The surface covered by this nanobody is largely helical, a patch of aromatic and aliphatic side chains edged by polar ones. It belongs to a thioredoxin domain-containing protein from Lactobacillaceae. Every structure and binding effect described here comes from computation, not experiment.

Target sequence: MYFQNNKVDKIQTKNEAVLFYNANCSHCQKIYPKIFWHNVLNFNNESKQIQTINVQNANNKHYLADFAIQATPTFMKTTNINQRLVSTNSQQIKQFIQTGGH

Starting nanobody: QVQLQESGGGLVQAGGSLRLSCATSTHTFGIDAMAWFRQAPGKEREFVAVLFRYFDYTDYANSVKNRFTISRDNAKNTVYLQMNSLKPEDTAVYYCAAVRLTSNTNPNKFKFNWGQGTQVTVSS

Predicted starting complex, target first:
């Protein structure tokens, strides 16, 4: 698979949002290239980039319990962990992560 | 190191069409994304179109949607940009880019390999 499979030691607070995803999930596979490209287009704006955490990696699985993540893909604001989105809809995702429009 | 060679630019009247080509070296098959960007004089380089090697996903800048189509011929190691219904505001140098995620870093780090550019000029 053509996605990250690294251990993630912490949630990066410099990113405004995080994506919890499972590489074996078909819904996750649909959205991954969109988030990859969003991050490419924001390479010089770190706060707008979305940290991606692959929970298929056993070293990352604890994030599901730590944040009560019940489904993947789930987007979560790093500034307010109660702001979450479970979606594969491009417009909903764009609105959720938007602070300047992409 | 991947090398990219754009071709197919030129002068065209508004409403016309052009097809840009980006020939890539054989070492590019590990690339996550191939994209077209463009830069008009005095402006920043802007995204035009992207396709991915390993995902069924393409995307376009809003200004070119439904007029431009990105495609790939793996046998020729070539990526294309079909540009239809051209407008004077499409005038720019068009750059092909290969974009990779650096596998040992977070997704905030990318490697770009750029071609030299090809000029597209759309007259009214």
């Amino acid at each position: 698979m053509y996605f990250q499979n690294n251990k993630v030691d912490k949630i990066q607070t410099k990113n405004e949002a995080v994506l919890f995803y499972n590489a074996n999930c078909s819904h996750c596979q649909k959205i991954y290239p969109k988030i990859f490209w969003h991050n490419v287009l924001n390479f010089n704006n770190e706060s707008k980039q979305i940290q991606t955490i692959n929970v298929q990696n056993a070293n990352n699985k604890h994030y599901l319990a730590d944040f009560a993540i019940q489904a993947t893909p789930t987007f979560m604001k790093t500034t307010n962990i109660n702001q979450r989105l479970v979606s594969t809809n491009s417009q909903q995702i764009k609105q959720f992560i938007q602070t300047g429009g992409h | 190191q991947v090398q990219l060679q754009e071709s197919g630019g030129g002068l065209v009247q508004a409403g016309g069409s052009l097809r840009l080509s980006c020939a890539t070296s054989t070492h590019t098959f590990g690339i996550d994304a191939m994209a077209w960007f463009r830069q008009a004089p005095g402006k920043e380089r802007e995204f035009v179109a992207v396709l991915f090697r390993y995902f069924d996903y393409t995307d376009y800048a809003n200004s070119v949607k439904n007029r431009f189509t990105i495609s790939r011929d793996n046998a020729k190691n070539t990526v294309y940009l079909q540009m239809n219904s051209l407008k004077p505001e499409d005038t720019a140098v068009y750059y092909c880019a290969a974009v990779r995620l650096t596998s040992n870093t977070n997704p905030n780090k990318f490697k770009f390999n750029w071609g030299q550019g090809t000029q597209v000029t759309v007259s009214s």

Residues are numbered sequentially along each chain, not by an antibody scheme. The binder's three CDR loops and part of its framework gather around target Pro33, Phe36, Trp37 and Val40. Each step mutates the current lead, initially the starting nanobody, and is compared with it.

L101Y replaces a CDR3 leucine that rests against target Phe36. As far as predicted binding goes, the mutation is neutral and is not kept. The tyrosine still meets Phe36 and adds a hydrogen bond to target Gln4, to no evident benefit.

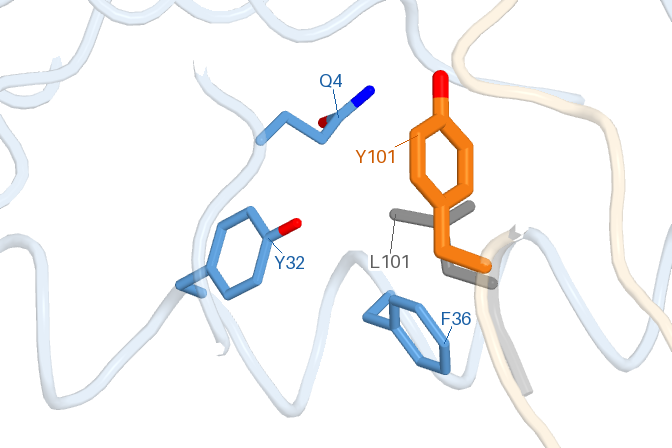
L101Y beside target Gln4, Tyr32 and Phe36, with the old side chain gray, the new one orange and target residues blue. In every panel, a dashed line is a polar contact in that particular model; the text follows the consensus of the predictions, so the two can differ.

F110D puts a carboxylate in place of a CDR3 ring that lies across target Phe36, Asn39 and Val40. Due to this mutation, the modelled interaction is undermined. The aspartate finds no lasting partner, the binder repositions, and its Val99 leaves target Val40. A short, charged side chain probably cannot cover this mostly nonpolar patch.

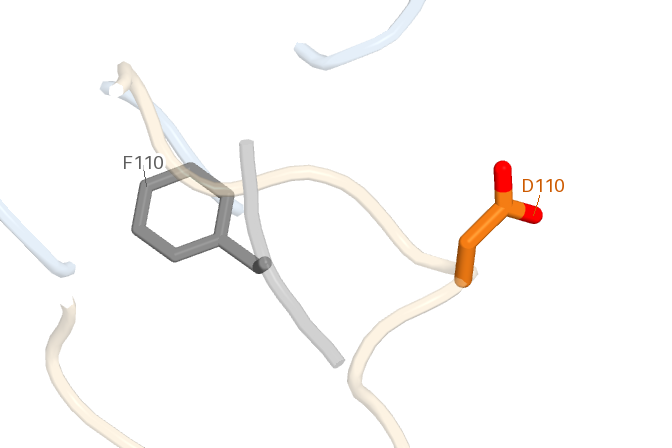
F110D, with the old binder laid onto the new pose and no target residue close enough to draw.

Y54A removes a CDR2 ring that touches target Tyr2. The short version: worse binding is predicted. Alanine still reaches Tyr2, but presumably buries less surface, and the neighboring binder Phe55 loses target Tyr32.

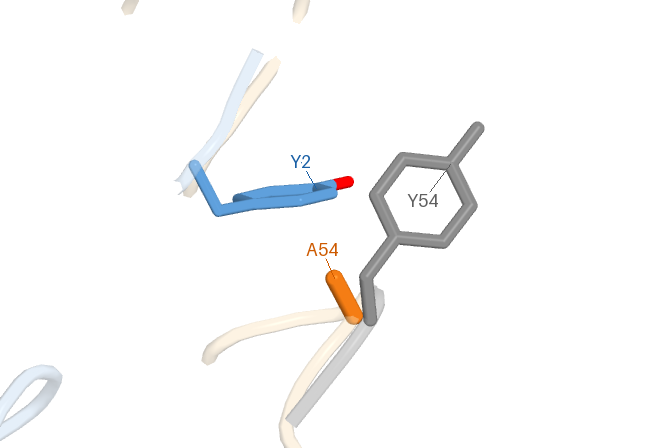
Y54A beside target Tyr2.

F110E offers a longer acid to the patch of target Phe36, Asn39 and Val40 that the phenylalanine covers. The model expects binding to fall. Glutamate only grazes Phe36, the binder again sits differently, and its Val99 loses target Trp37 and Val40. Extra reach apparently does not make a charge a substitute for the ring.

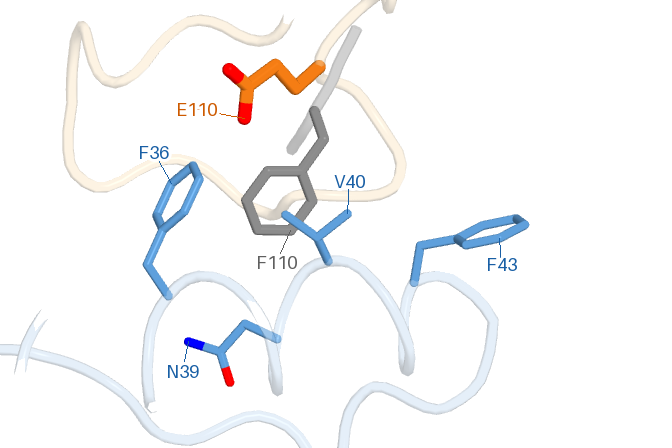
F110E with target Phe36, Asn39, Val40 and Phe43.

A33W+P107L changes a CDR1 alanine touching target Trp37 and a CDR3 proline touching target Gln4. For predicted binding, the pair is detrimental. The new tryptophan reaches target Pro33, Phe36 and Trp37, but the leucine has no steady partner, and in the altered pose binder Phe52 loses Phe36 and Trp37. Crowding by the indole or loss of the proline's rigidity could each be responsible.

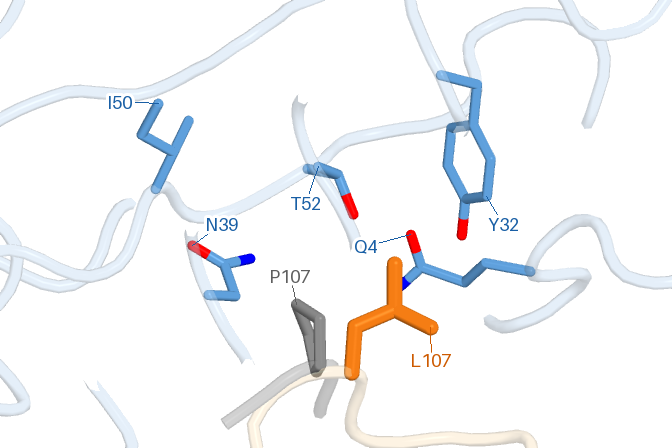
P107L with target Gln4, Tyr32, Asn39, Ile50 and Thr52.

N104S shortens a CDR3 residue that has no consistent contact with the target. The modelled interaction is undisturbed, and the lead stands. Serine merely brushes target Asn6, so little seems to be gained or lost.

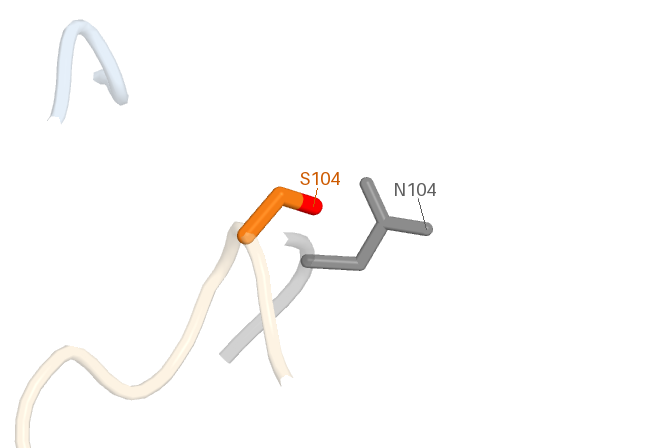
N104S, with no target residue near enough to draw.

Y57S+F112V shrinks two aromatics: CDR2 Tyr57, which lies against target Pro33 and Lys34, and CDR3 Phe112, which covers target Val40. In short, much worse binding is expected. The model can no longer place the binder with confidence. Losing rings at both ends of the helical patch plausibly removes too much packing, though their shares cannot be separated.

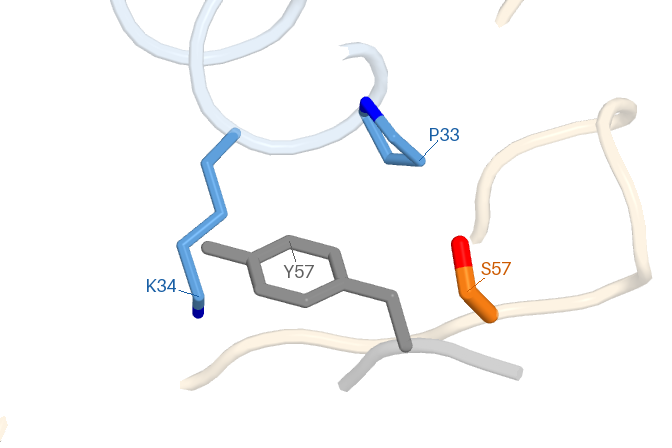
Y57S with target Pro33 and Lys34.

D32S+F110Y alters a CDR1 aspartate touching target Phe36, along with the ring spanning Phe36, Asn39 and Val40. The model expects binding to hold, and neither mutation is retained. Serine only skims Phe36, while tyrosine keeps Phe36 and Val40. Set beside the two acids, this suggests that an aromatic face is what position 110 needs.

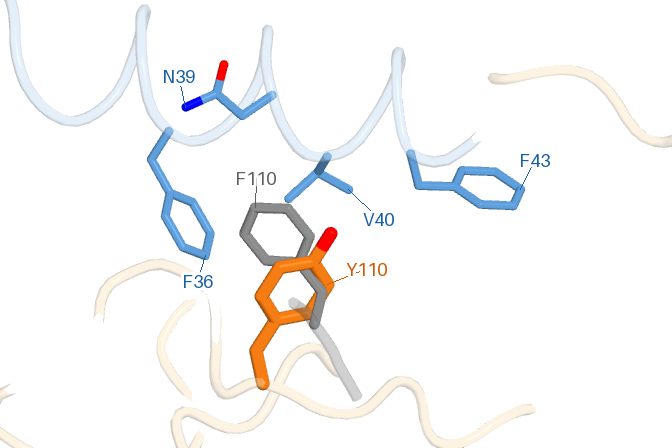
F110Y with target Phe36, Asn39, Val40 and Phe43.

L101R gives a positive charge to the CDR3 position where leucine meets target Phe36. Its predicted effect on binding is neutral, leaving the lead unchanged. Arginine preserves that contact and hydrogen-bonds to target Tyr32 and the backbone of Tyr2. As with tyrosine here, the new bonds may only repay the cost of shedding water.

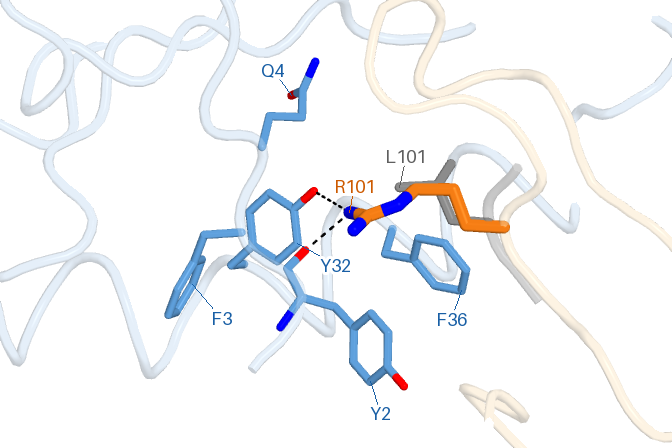
L101R among target Tyr2, Phe3, Gln4, Tyr32 and Phe36.

F52W enlarges a CDR2 ring seated against target Pro33, Phe36 and Trp37. Due to this mutation, the modelled interaction is severely undermined. Tryptophan keeps Pro33 and Phe36 but trades Trp37 for Tyr32. The indole is probably too bulky for this central position.

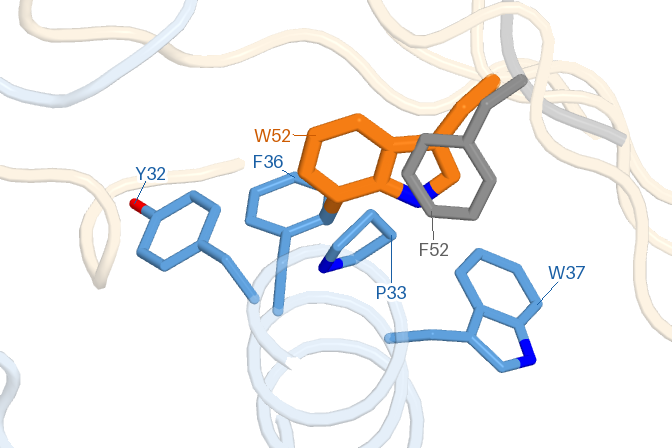
F52W with target Tyr32, Pro33, Phe36 and Trp37.

D32E lengthens the CDR1 acid next to target Phe36. The short version: no change is predicted, so aspartate stays. Glutamate makes the same contact and binder Val99 also reaches Phe36, which suggests a tolerant site.

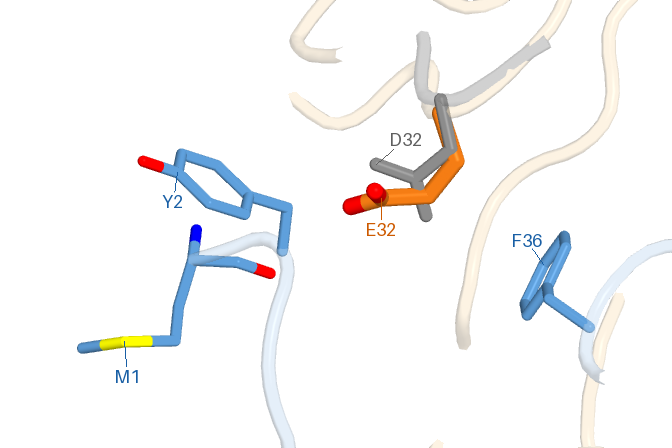
D32E with target Met1, Tyr2 and Phe36.

F52V puts a small branched side chain where phenylalanine meets target Pro33, Phe36 and Trp37. The model expects binding to rise, and this design becomes the current lead. Valine keeps Pro33 and Phe36. Binder Tyr54 gains target Met1, Tyr32 and Phe36, while binder Phe55 gives up Tyr2, Tyr32 and Pro33. Both valine and tryptophan lose Trp37, so size is the likelier explanation of their opposite outcomes: a smaller residue may let CDR2 settle more comfortably.

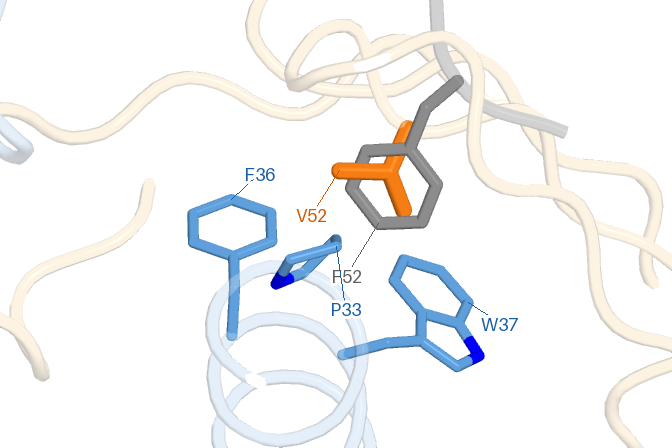
F52V with target Pro33, Phe36 and Trp37.

R53L replaces a CDR2 arginine that, in the current lead, touches target Met1. As far as predicted binding goes, the mutation is beneficial, and it joins F52V in the lead. Leucine has no regular target contact, so the gain appears indirect. Binder Phe55 recovers target Tyr32 and Pro33, while binder Tyr54 leaves Tyr32 and Phe36 and hydrogen-bonds to Gln4.

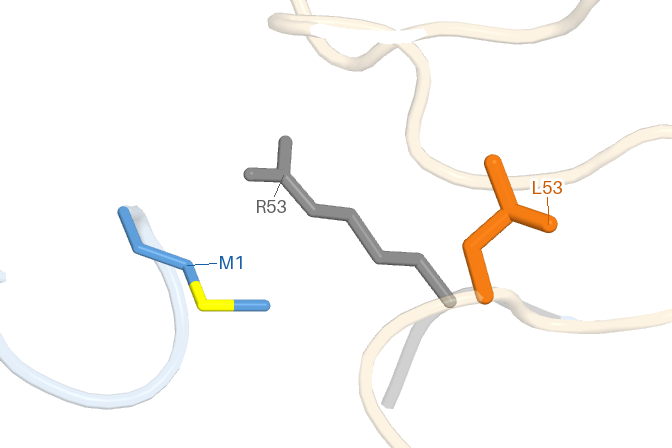
R53L beside target Met1.

L101R+T102E changes CDR3 Leu101, now touching target Tyr2 and Phe36, and its neighbor Thr102, which stays clear of the target. The modelled interaction is reinforced, and both mutations are carried forward. Arginine keeps the leucine's contacts and hydrogen-bonds to target Tyr32, while glutamate remains unengaged. Nearby, binder Asn104 trades a backbone bond with target Lys7 for contact with Tyr2, and binder Asn108 rearranges its bonding to Gln49 and adds a bond to the Ile50 backbone. Since L101R alone was neutral in the starting design, the gain could reflect the glutamate, the pairing or the altered CDR2.

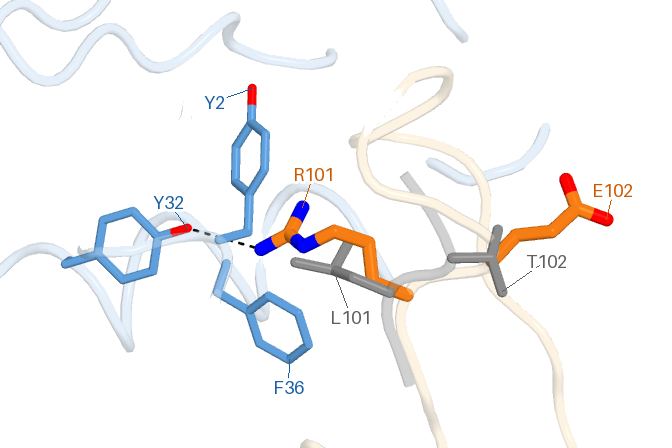
L101R+T102E with target Tyr2, Tyr32 and Phe36.

F112L exchanges the CDR3 ring over target Val40 for an aliphatic side chain. In brief, the model predicts weaker binding, and the lead is unchanged. Leucine hardly reaches Val40, binder Ala33 loses target Trp37, and binder Asn108 loses its packing against Asn39. Hydrophobicity alone seems insufficient without the ring's reach.

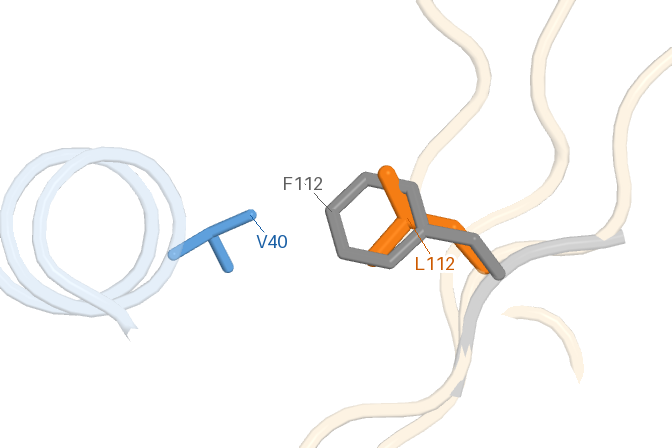
F112L beside target Val40.

F55P+N108T changes CDR2 Phe55, which contacts target Phe3, Gln29, Tyr32 and Pro33, and CDR3 Asn108, which hydrogen-bonds to target Asn39, Gln49 and the Ile50 backbone. The model expects binding to fall, so the pair is dropped. Proline only grazes target Met1 and Gln29, and threonine retains Gln49 alone. Either the lost aromatic packing or the lost hydrogen bonds could account for the decline.

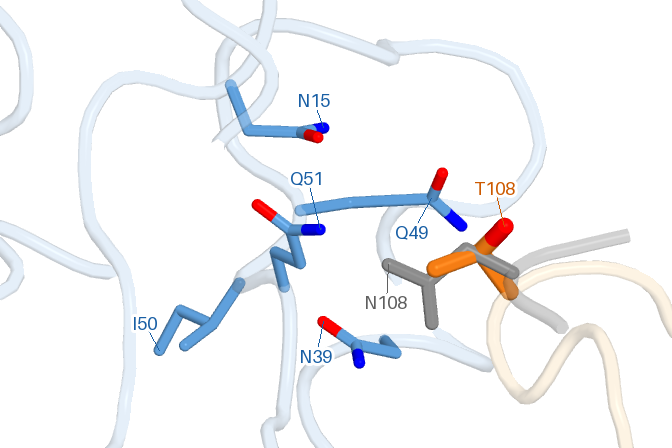
N108T with target Asn15, Asn39, Gln49, Ile50 and Gln51.

The best design is therefore F52V+R53L+L101R+T102E. It has a confidently modelled interface and is predicted to bind far better than the starting nanobody.

Final sequence: QVQLQESGGGLVQAGGSLRLSCATSTHTFGIDAMAWFRQAPGKEREFVAVLVLYFDYTDYANSVKNRFTISRDNAKNTVYLQMNSLKPEDTAVYYCAAVRRESNTNPNKFKFNWGQGTQVTVSS

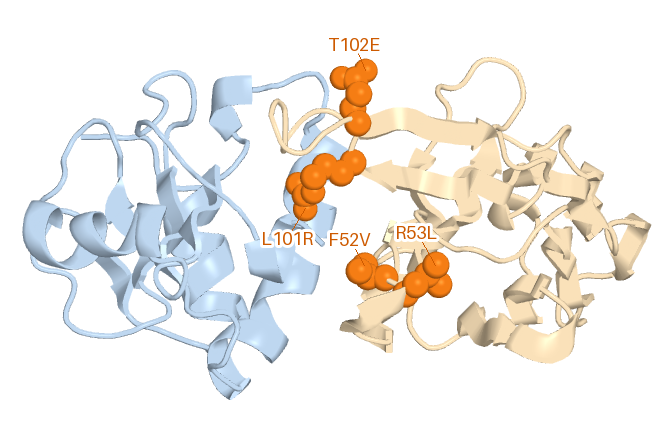
The final complex, with the target pale blue, the binder pale orange and side chains that differ from the start as orange spheres.

The predictions favor a binder that covers the target's helical patch with well-fitted nonpolar side chains. Target Trp37 is enclosed by binder Ala33, Ala35, Phe37, Phe47, Val50 and Val99. Target Phe36 and Val40 are best served by an aromatic at binder position 110 and phenylalanine at 112, while Pro33 and Phe36 suit a compact valine at 52. Binder Tyr54 is worth keeping, as are Phe55, Tyr57 and Asn108, though these three were changed only in pairs. Leucine at 53 and the combination of Arg101 and Glu102 are favored around this core, whereas positions 32 and 104 appear forgiving. The predictions argue against acids at 110, tryptophan at 52, trimming the aromatics that border the patch, and assuming that an added hydrogen bond will strengthen binding.